# Tuning a minibinder against ribose-5-phosphate isomerase B

A phenylalanine on a β-strand marks this site on bacterial ribose-5-phosphate isomerase B. Around it lie a leucine, a histidine and several charged side chains.

Target: MKEEFIYIGSDHGGFSLKQVIKDCLDRKGILYKDVGSDSAEIVRYPTYAEEVALAVSEHRATRGILICSTGIGMSIVANRFKGVRASLCTDSYMGKITRAHNDSNILCLGGKITGELEAVDILENWLTTEFEGGRHTISLGLIEELDCNGK

Starting binder, 65 residues: MSKAETPEQAIDAIAALLEFGGELIAKYGKKDPKRLRRLMEKVARLIASDIENLIELLEEEARRQ

Computed backbone of the complex, before any changes:
């Protein structure tokens, strides 16, 4: 099994679901660093999205997980970072396909939208599904051209 | 998924893993030594991989000079 070092972050809206996700990672023996927030107190989600996204972008983390109320804001911020492919998933099929087709390296979840059982199913598919390559590599190349000045 | 592309990124990745290893020791040291062993084995493999990558990046940099 390929070794993982996952950064996980949330705002107040994702705090509860983050604990469920951490329990799942603990049971699977997967290394993770929780960058915060560390309470249900109101905080500003972009700070935590930035820390996780930067770690993935700069290769300090193998993947990331970001949770806010809907997951939308986390995905918007994270996708501003080079090499990040942040996917908001609301069902387990999306968790599988975003890995298989999009080589997603950050999973975004909505703590007020997705129930705990579905979130665990999403996570399991996202963790275990390999990128299929082939024609999907062409799409990733086009995305890189949009984000980079020729690189 | 992808590996560091510059020596500076690789150095920062190694440093982050060393700091994380210290956190695991503080959390599980005497409380759960079996779990600490399993987690530290994984940390060790990640660090070794990042060191190998750092060595390659430094060799590439030397060749471009």
């Amino acid at each position: 099994m390929k070794e993982e070092f996952i950064y996980i972050g949330s705002d107040h809206g994702g705090f509860s679901l983050k604990q469920v996700i951490k329990d799942c990672l603990d049971r699977k023996g997967i290394l993770y660093k929780d960058v915060g927030s560390d309470s249900a107190e109101i905080v500003r989600y972009p700070t935590y999205a930035e820390e996780v996204a930067l770690a993935v972008s700069e290769h300090r983390a193998t993947r990331g997980i970001l949770i806010c109320s809907t997951g939308i804001g986390m995905s918007i911020v994270a996708n501003r970072f080079k090499g990040v492919r942040a996917s908001l998933c609301t069902d387990s099929y999306m968790g599988k396909i975003t890995r298989a087709h999009n080589d997603s390296n950050i999973l975004c979840l909505g703590g007020k939208i997705t129930g705990e059982l579905e979130a665990v199913d999403i996570l399991e598919n996202w963790l275990t599904t390999e990128f299929e390559g082939g024609r999907h590599t062409i799409s990733l190349g086009l995305i890189e051209e949009l984000d980079c000045n020729g690189k | 998924m992808s590996k560091a592309e510059t020596p500076e990124q690789a150095i920062d990745a190694i440093a982050a893993l060393l700091e994380f290893g210290g956190e695991l020791i503080a959390k599980y040291g005497k409380k759960d030594p079996k779990r600490l062993r399993r987690l530290m084995e994984k940390v060790a493999r990640l660090i070794a991989s990042d060191i190998e990558n750092l060595i390659e990046l430094l060799e590439e940099e030397a060749r471009r000079q």

The binder meets the target with two helices and its N-terminal loop. However plausible, all structures and binding effects here are computed, not measured. Each step modifies the incumbent, the best design so far.

## Step 1

Problem: What does L46Y do in helix 2?

Solution: Predicted affinity decreases. Tyrosine keeps leucine's contact with target E3, reaches L31 and hydrogen-bonds to the E4 backbone. However, binder K42 and R45 stop packing against target E3, and binder D50 approaches that like charge, which may outweigh the gains.

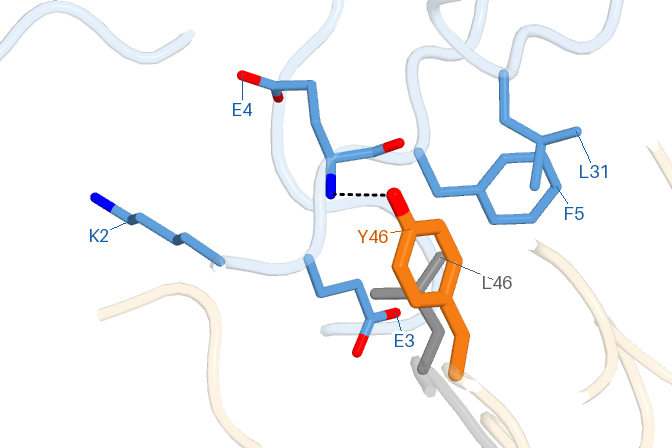
L46Y, with the old side chain gray, the new one orange, and target residues including E3, E4 and L31 blue. The close-ups each come from a single predicted structure, whose polar contacts are dashed; the description keeps to bonds found in a majority of the models.

## Step 2

Problem: How does L17F fare in helix 1?

Solution: It is predicted to bind much worse. Either side chain rests against target F5, but binder A13 loses target R60. The larger ring may nudge the helix out of place.

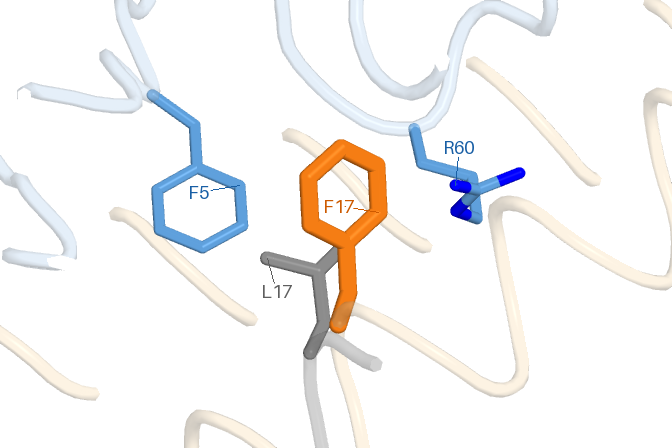
L17F beside target F5 and R60.

## Step 3

Problem: What follows from L46P in helix 2?

Solution: Predicted affinity decreases sharply. Leucine lay against target E3, whereas the variant cannot be placed reliably. Proline lacks a backbone NH and probably disturbs the helix.

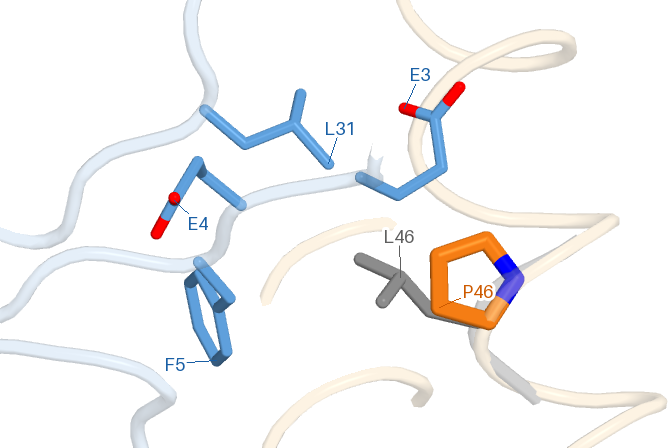
L46P overlaid on the earlier pose, near target E3, F5 and L31.

## Step 4

Problem: What is the effect of A16T in helix 1?

Solution: Predicted affinity increases, making this the incumbent. Alanine only grazed target Y7 and R60, while threonine settles against R60. Its extra bulk seems to fill a gap.

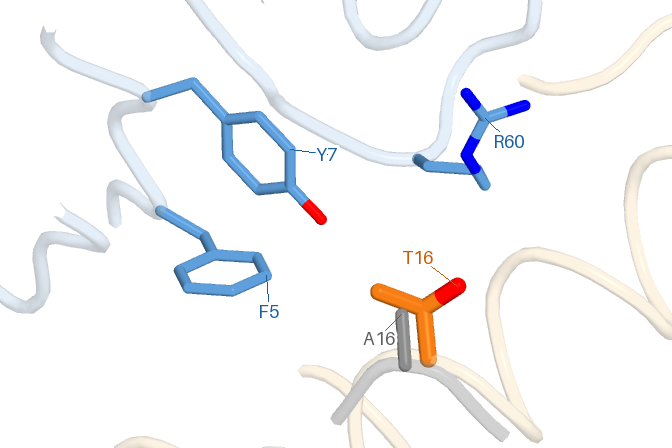
A16T with target F5, Y7 and R60.

## Step 5

Problem: How does A4N/F20D/K42F, spanning the loop and both helices, compare?

Solution: It is predicted to bind far worse, with no dependable bound arrangement. The original residues touched target H59 (from A4), F5, L31, Y32 and K33 (from F20), and E3 and L31 (from K42). Putting a charge on F20's largely nonpolar patch is a likely cost, though not isolated here.

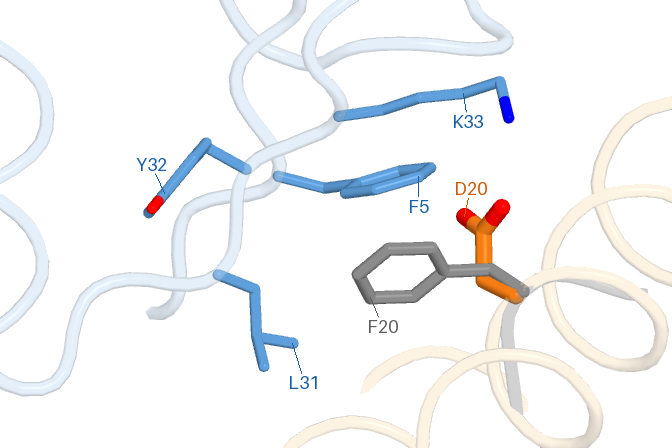
F20D overlaid on the earlier pose, with target F5, L31, Y32 and K33.

## Step 6

Problem: What happens with L24V/K42R/L46N across the helices?

Solution: Predicted affinity decreases. Binder V24 loses a marginal contact with target L31, but R42 forms a salt bridge to target E3, and binder N46 hydrogen-bonds to that residue's backbone. These polar gains may not repay the loss of two hydrophobic leucines.

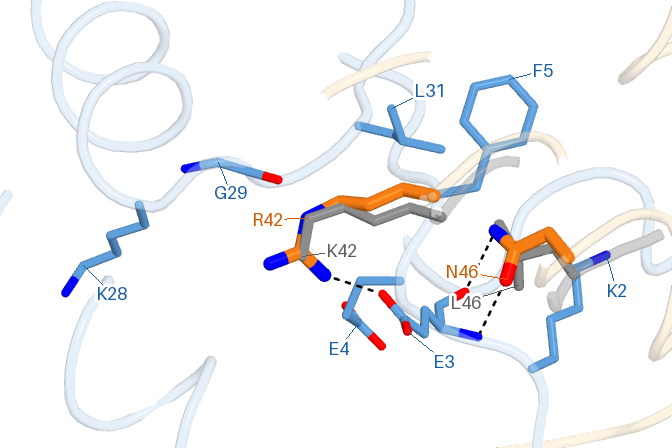
K42R and L46N near target K2, E3, G29 and L31.

## Step 7

Problem: Where does R45Y, in helix 2, rank?

Solution: The variant is predicted to bind worse. Tyrosine still touches target E3 and adds a hydrogen bond to the target's M1 backbone, but arginine's salt bridge to E3 disappears. The charge pair appears more valuable.

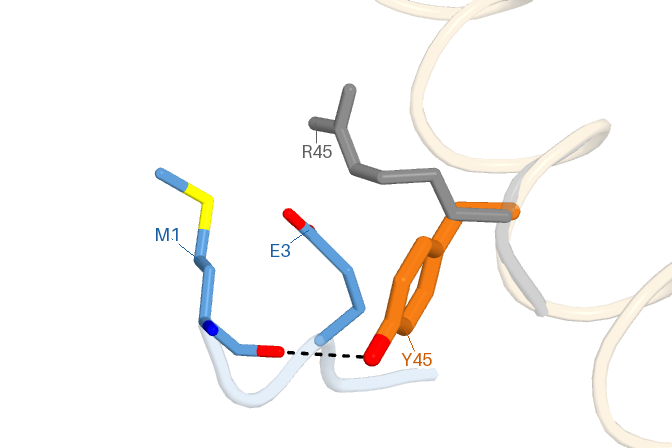
R45Y beside target M1 and E3.

## Step 8

Problem: What does M1Y/E23A/K42D do?

Solution: Predicted affinity decreases greatly, and the binder's placement becomes uncertain. Binder M1 made little contact, but E23 in helix 1 paired with target K33, and binder K42 lay against target E3. Removing a salt bridge and setting acid beside acid could both contribute.

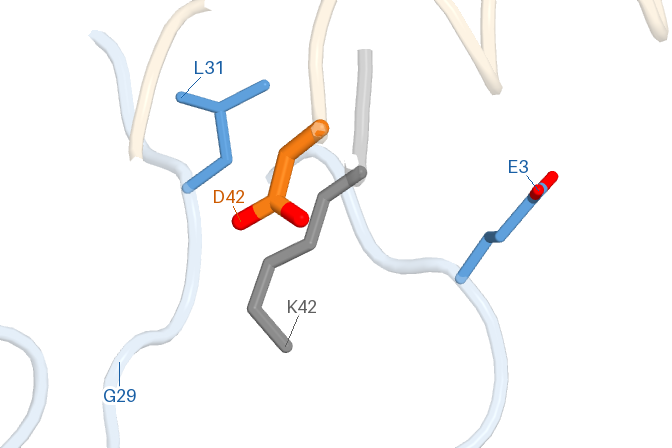
K42D with target E3, G29 and L31.

## Step 9

Problem: How does S2T/T16I/K42G fare?

Solution: It is predicted to bind much worse, and no trustworthy complex emerges. Binder S2 only brushed target H59, while T16 leaned on target R60. Glycine removes the side chain that met target E3 and L31 and may loosen helix 2, although the three effects cannot be separated.

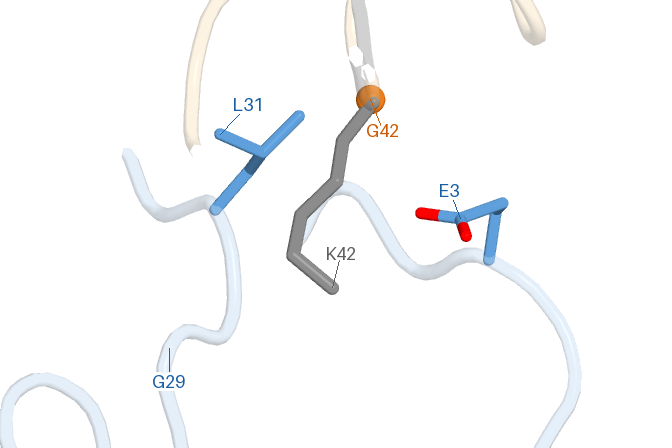
K42G overlaid on the earlier pose, near target E3, G29 and L31.

## Step 10

Problem: What comes of M1S/K3M/D12G, in the loop and helix 1?

Solution: This design is predicted to bind better and becomes the incumbent. Binder M3 makes a backbone hydrogen bond to target H59, which lysine scarcely reached. Binder positions 1 and 12 remain peripheral. The loop may sit more snugly, but no single replacement can take the credit.

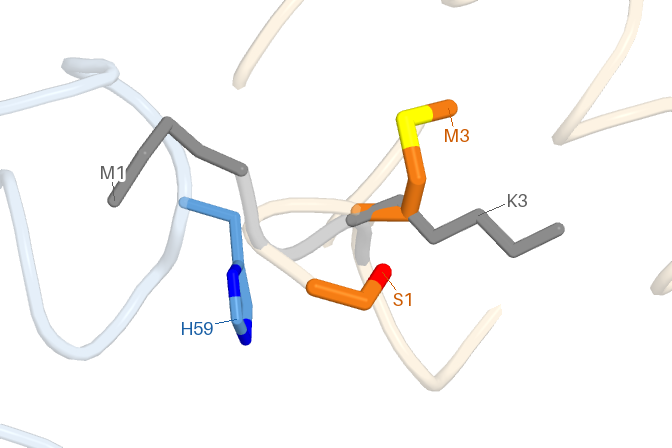
M1S and K3M beside target H59, with the old binder overlaid on the new pose.

## Step 11

Problem: How does M3K/T16V/F20Y compare?

Solution: Predicted affinity is about the same, so the incumbent stays. Binder K3 keeps the backbone bond to target H59, valine adds target F5 and Y7, and tyrosine hydrogen-bonds to the target's Y32 backbone. Binder A4 loses H59, possibly offsetting these gains.

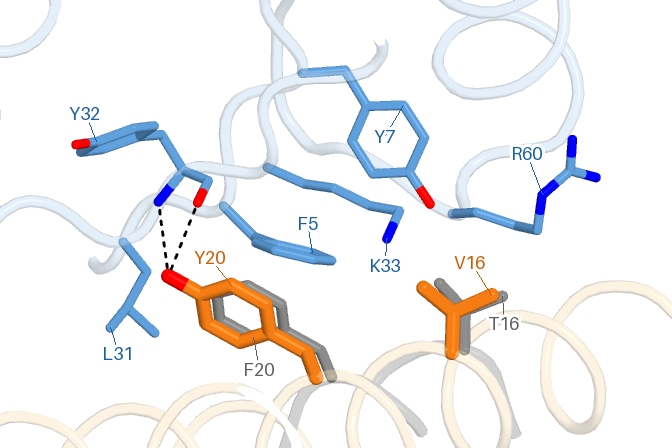
F20Y and T16V among target F5, Y7, Y32 and R60.

## Step 12

Problem: What is the effect of S2T/L17F/F20Y?

Solution: Predicted affinity decreases. Threonine retains the backbone bond to target H59, and phenylalanine still meets target F5. Tyrosine bonds to the target's Y32 backbone but loses K33. Step 2 makes L17F the likeliest cause.

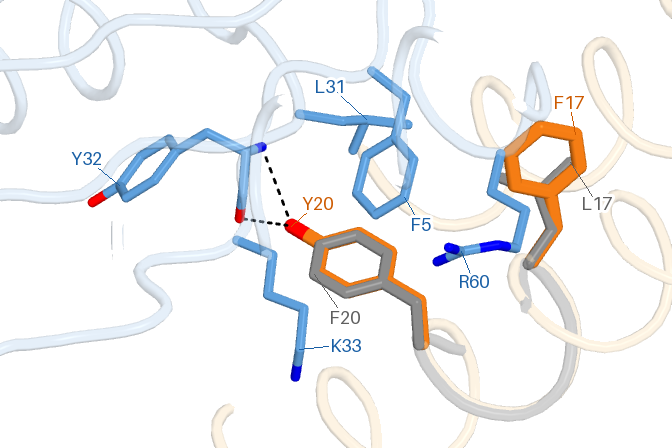
F20Y and L17F with target F5, L31, Y32 and K33.

## Step 13

Problem: What happens with A13L/E23Q/L46K in the helices?

Solution: The variant is predicted to bind far worse and has no well-defined position on the target. Glutamine lacks the charge that paired with target K33, and leucine may crowd target H59 and R60, which alanine skimmed. Any attraction between the new lysine and target E3 seems insufficient.

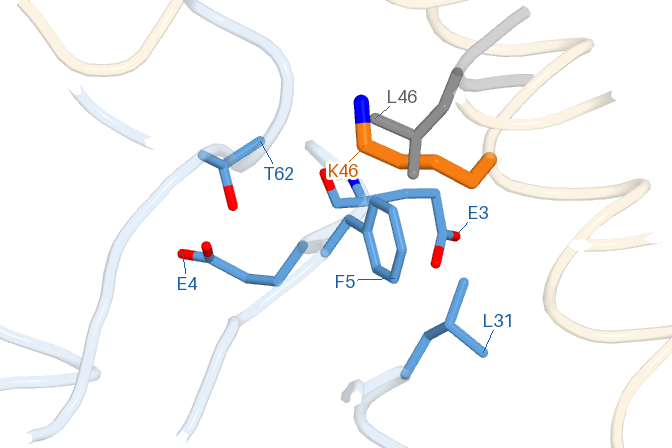
L46K near target E3, F5 and L31.

## Step 14

Problem: Where does M3H/A13Y/L39Q rank?

Solution: Predicted affinity decreases steeply. Tyrosine engages target E58, H59 and R60, yet binder positions 3 and 4 let go of H59. In helix 2, glutamine puts a polar group where leucine met target L31. Either loop displacement or poorer hydrophobic packing could be responsible.

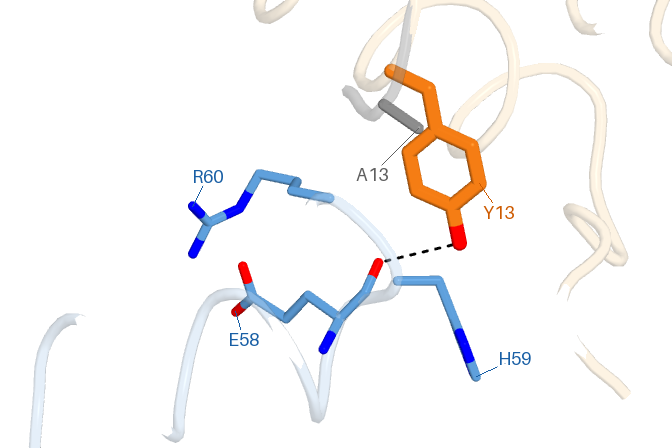
A13Y with target E58, H59 and R60.

## Step 15

Problem: What does T16V do alone?

Solution: Predicted affinity is essentially unchanged, and threonine stays. Valine keeps target R60 and adds F5, while binder Q9 gains target E58 and binder A4 loses target H59. The shared branched shape may matter more than the hydroxyl.

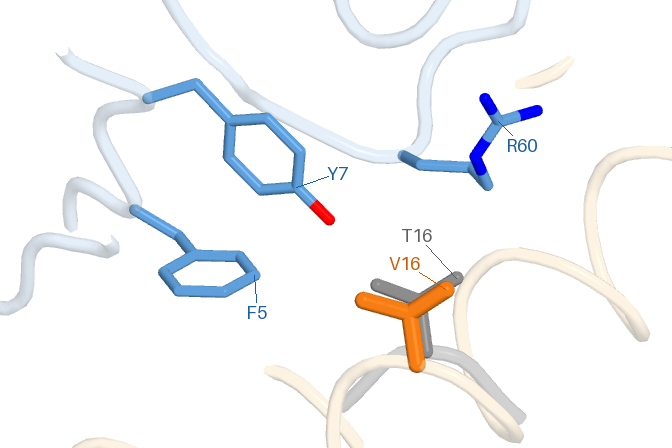
T16V beside target F5, Y7 and R60.

## Step 16

Problem: How does F20I fare in helix 1?

Solution: It is predicted to bind worse. Isoleucine holds target F5 and K33 but loses L31 and Y32, and the binder's loop shifts its contacts with target H59. A broad ring apparently covers these strands better.

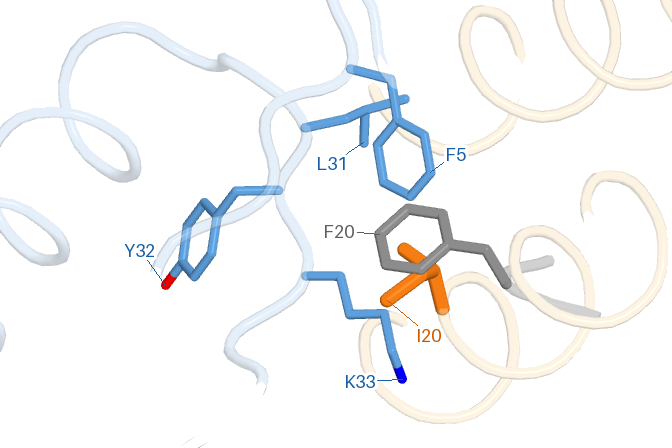
F20I with target F5, L31, Y32 and K33.

## Step 17

Problem: What follows from M3Q/K42L/L46P?

Solution: Predicted affinity decreases by a wide margin. Glutamine preserves the backbone bond to target H59, but leucine forfeits the salt bridge to target E3. Proline still touches E3 yet probably distorts helix 2, as step 3 suggests. Binder L39 and F20 also lose target L31 and Y32, respectively.

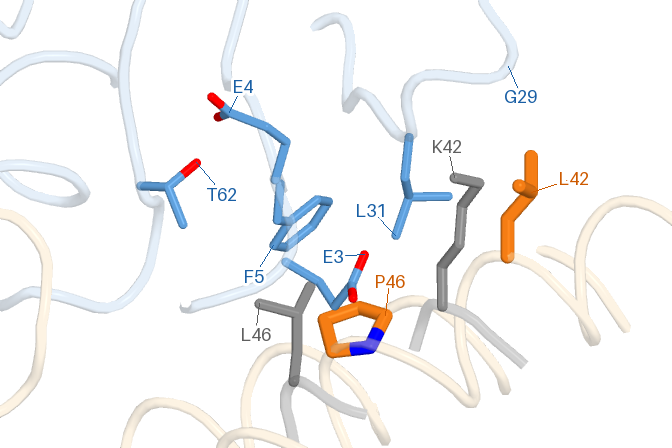
L46P and K42L near target E3, G29 and L31.

## What this target wants

The best design comes from step 10. It carries M1S/K3M/D12G/A16T and is predicted to bind far better than the start, with a confidently modelled interface.

Final binder: SSMAETPEQAIGAIATLLEFGGELIAKYGKKDPKRLRRLMEKVARLIASDIENLIELLEEEARRQ

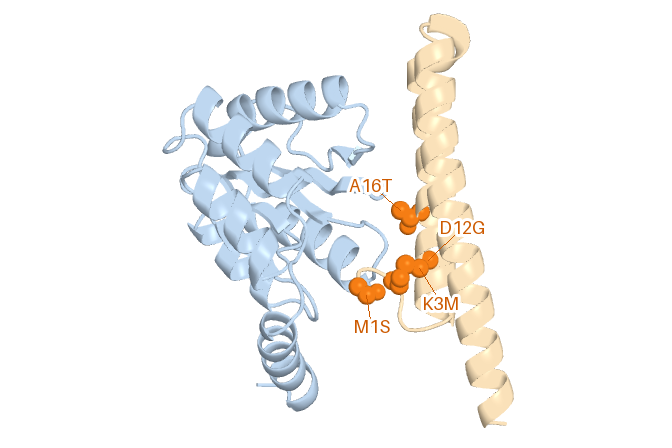
The final complex, with the target pale blue, the binder pale orange and side chains that differ from the start as orange spheres.

The predictions favor a hydrophobic center over target F5 and L31, built from an aromatic ring at binder position 20 together with L17, L39 and V43. Complementary charges flank it: binder E23 pairs with target K33, and binder K42 and R45 with target E3, where leucine is the best residue tried at binder position 46. A small branched side chain at 16, threonine or valine, suits target R60, while the N-terminal loop holds target H59 mainly through its backbone.

The predictions disfavor proline in helix 2, aromatic replacements at 17, 45 or 46, and loss of the ring at 20. Combined replacements also caution against bulk at 13 and against removing the charge at 23 or 42. Extra hydrogen bonds do not by themselves ensure higher predicted affinity, especially when existing packing or charge pairs are lost.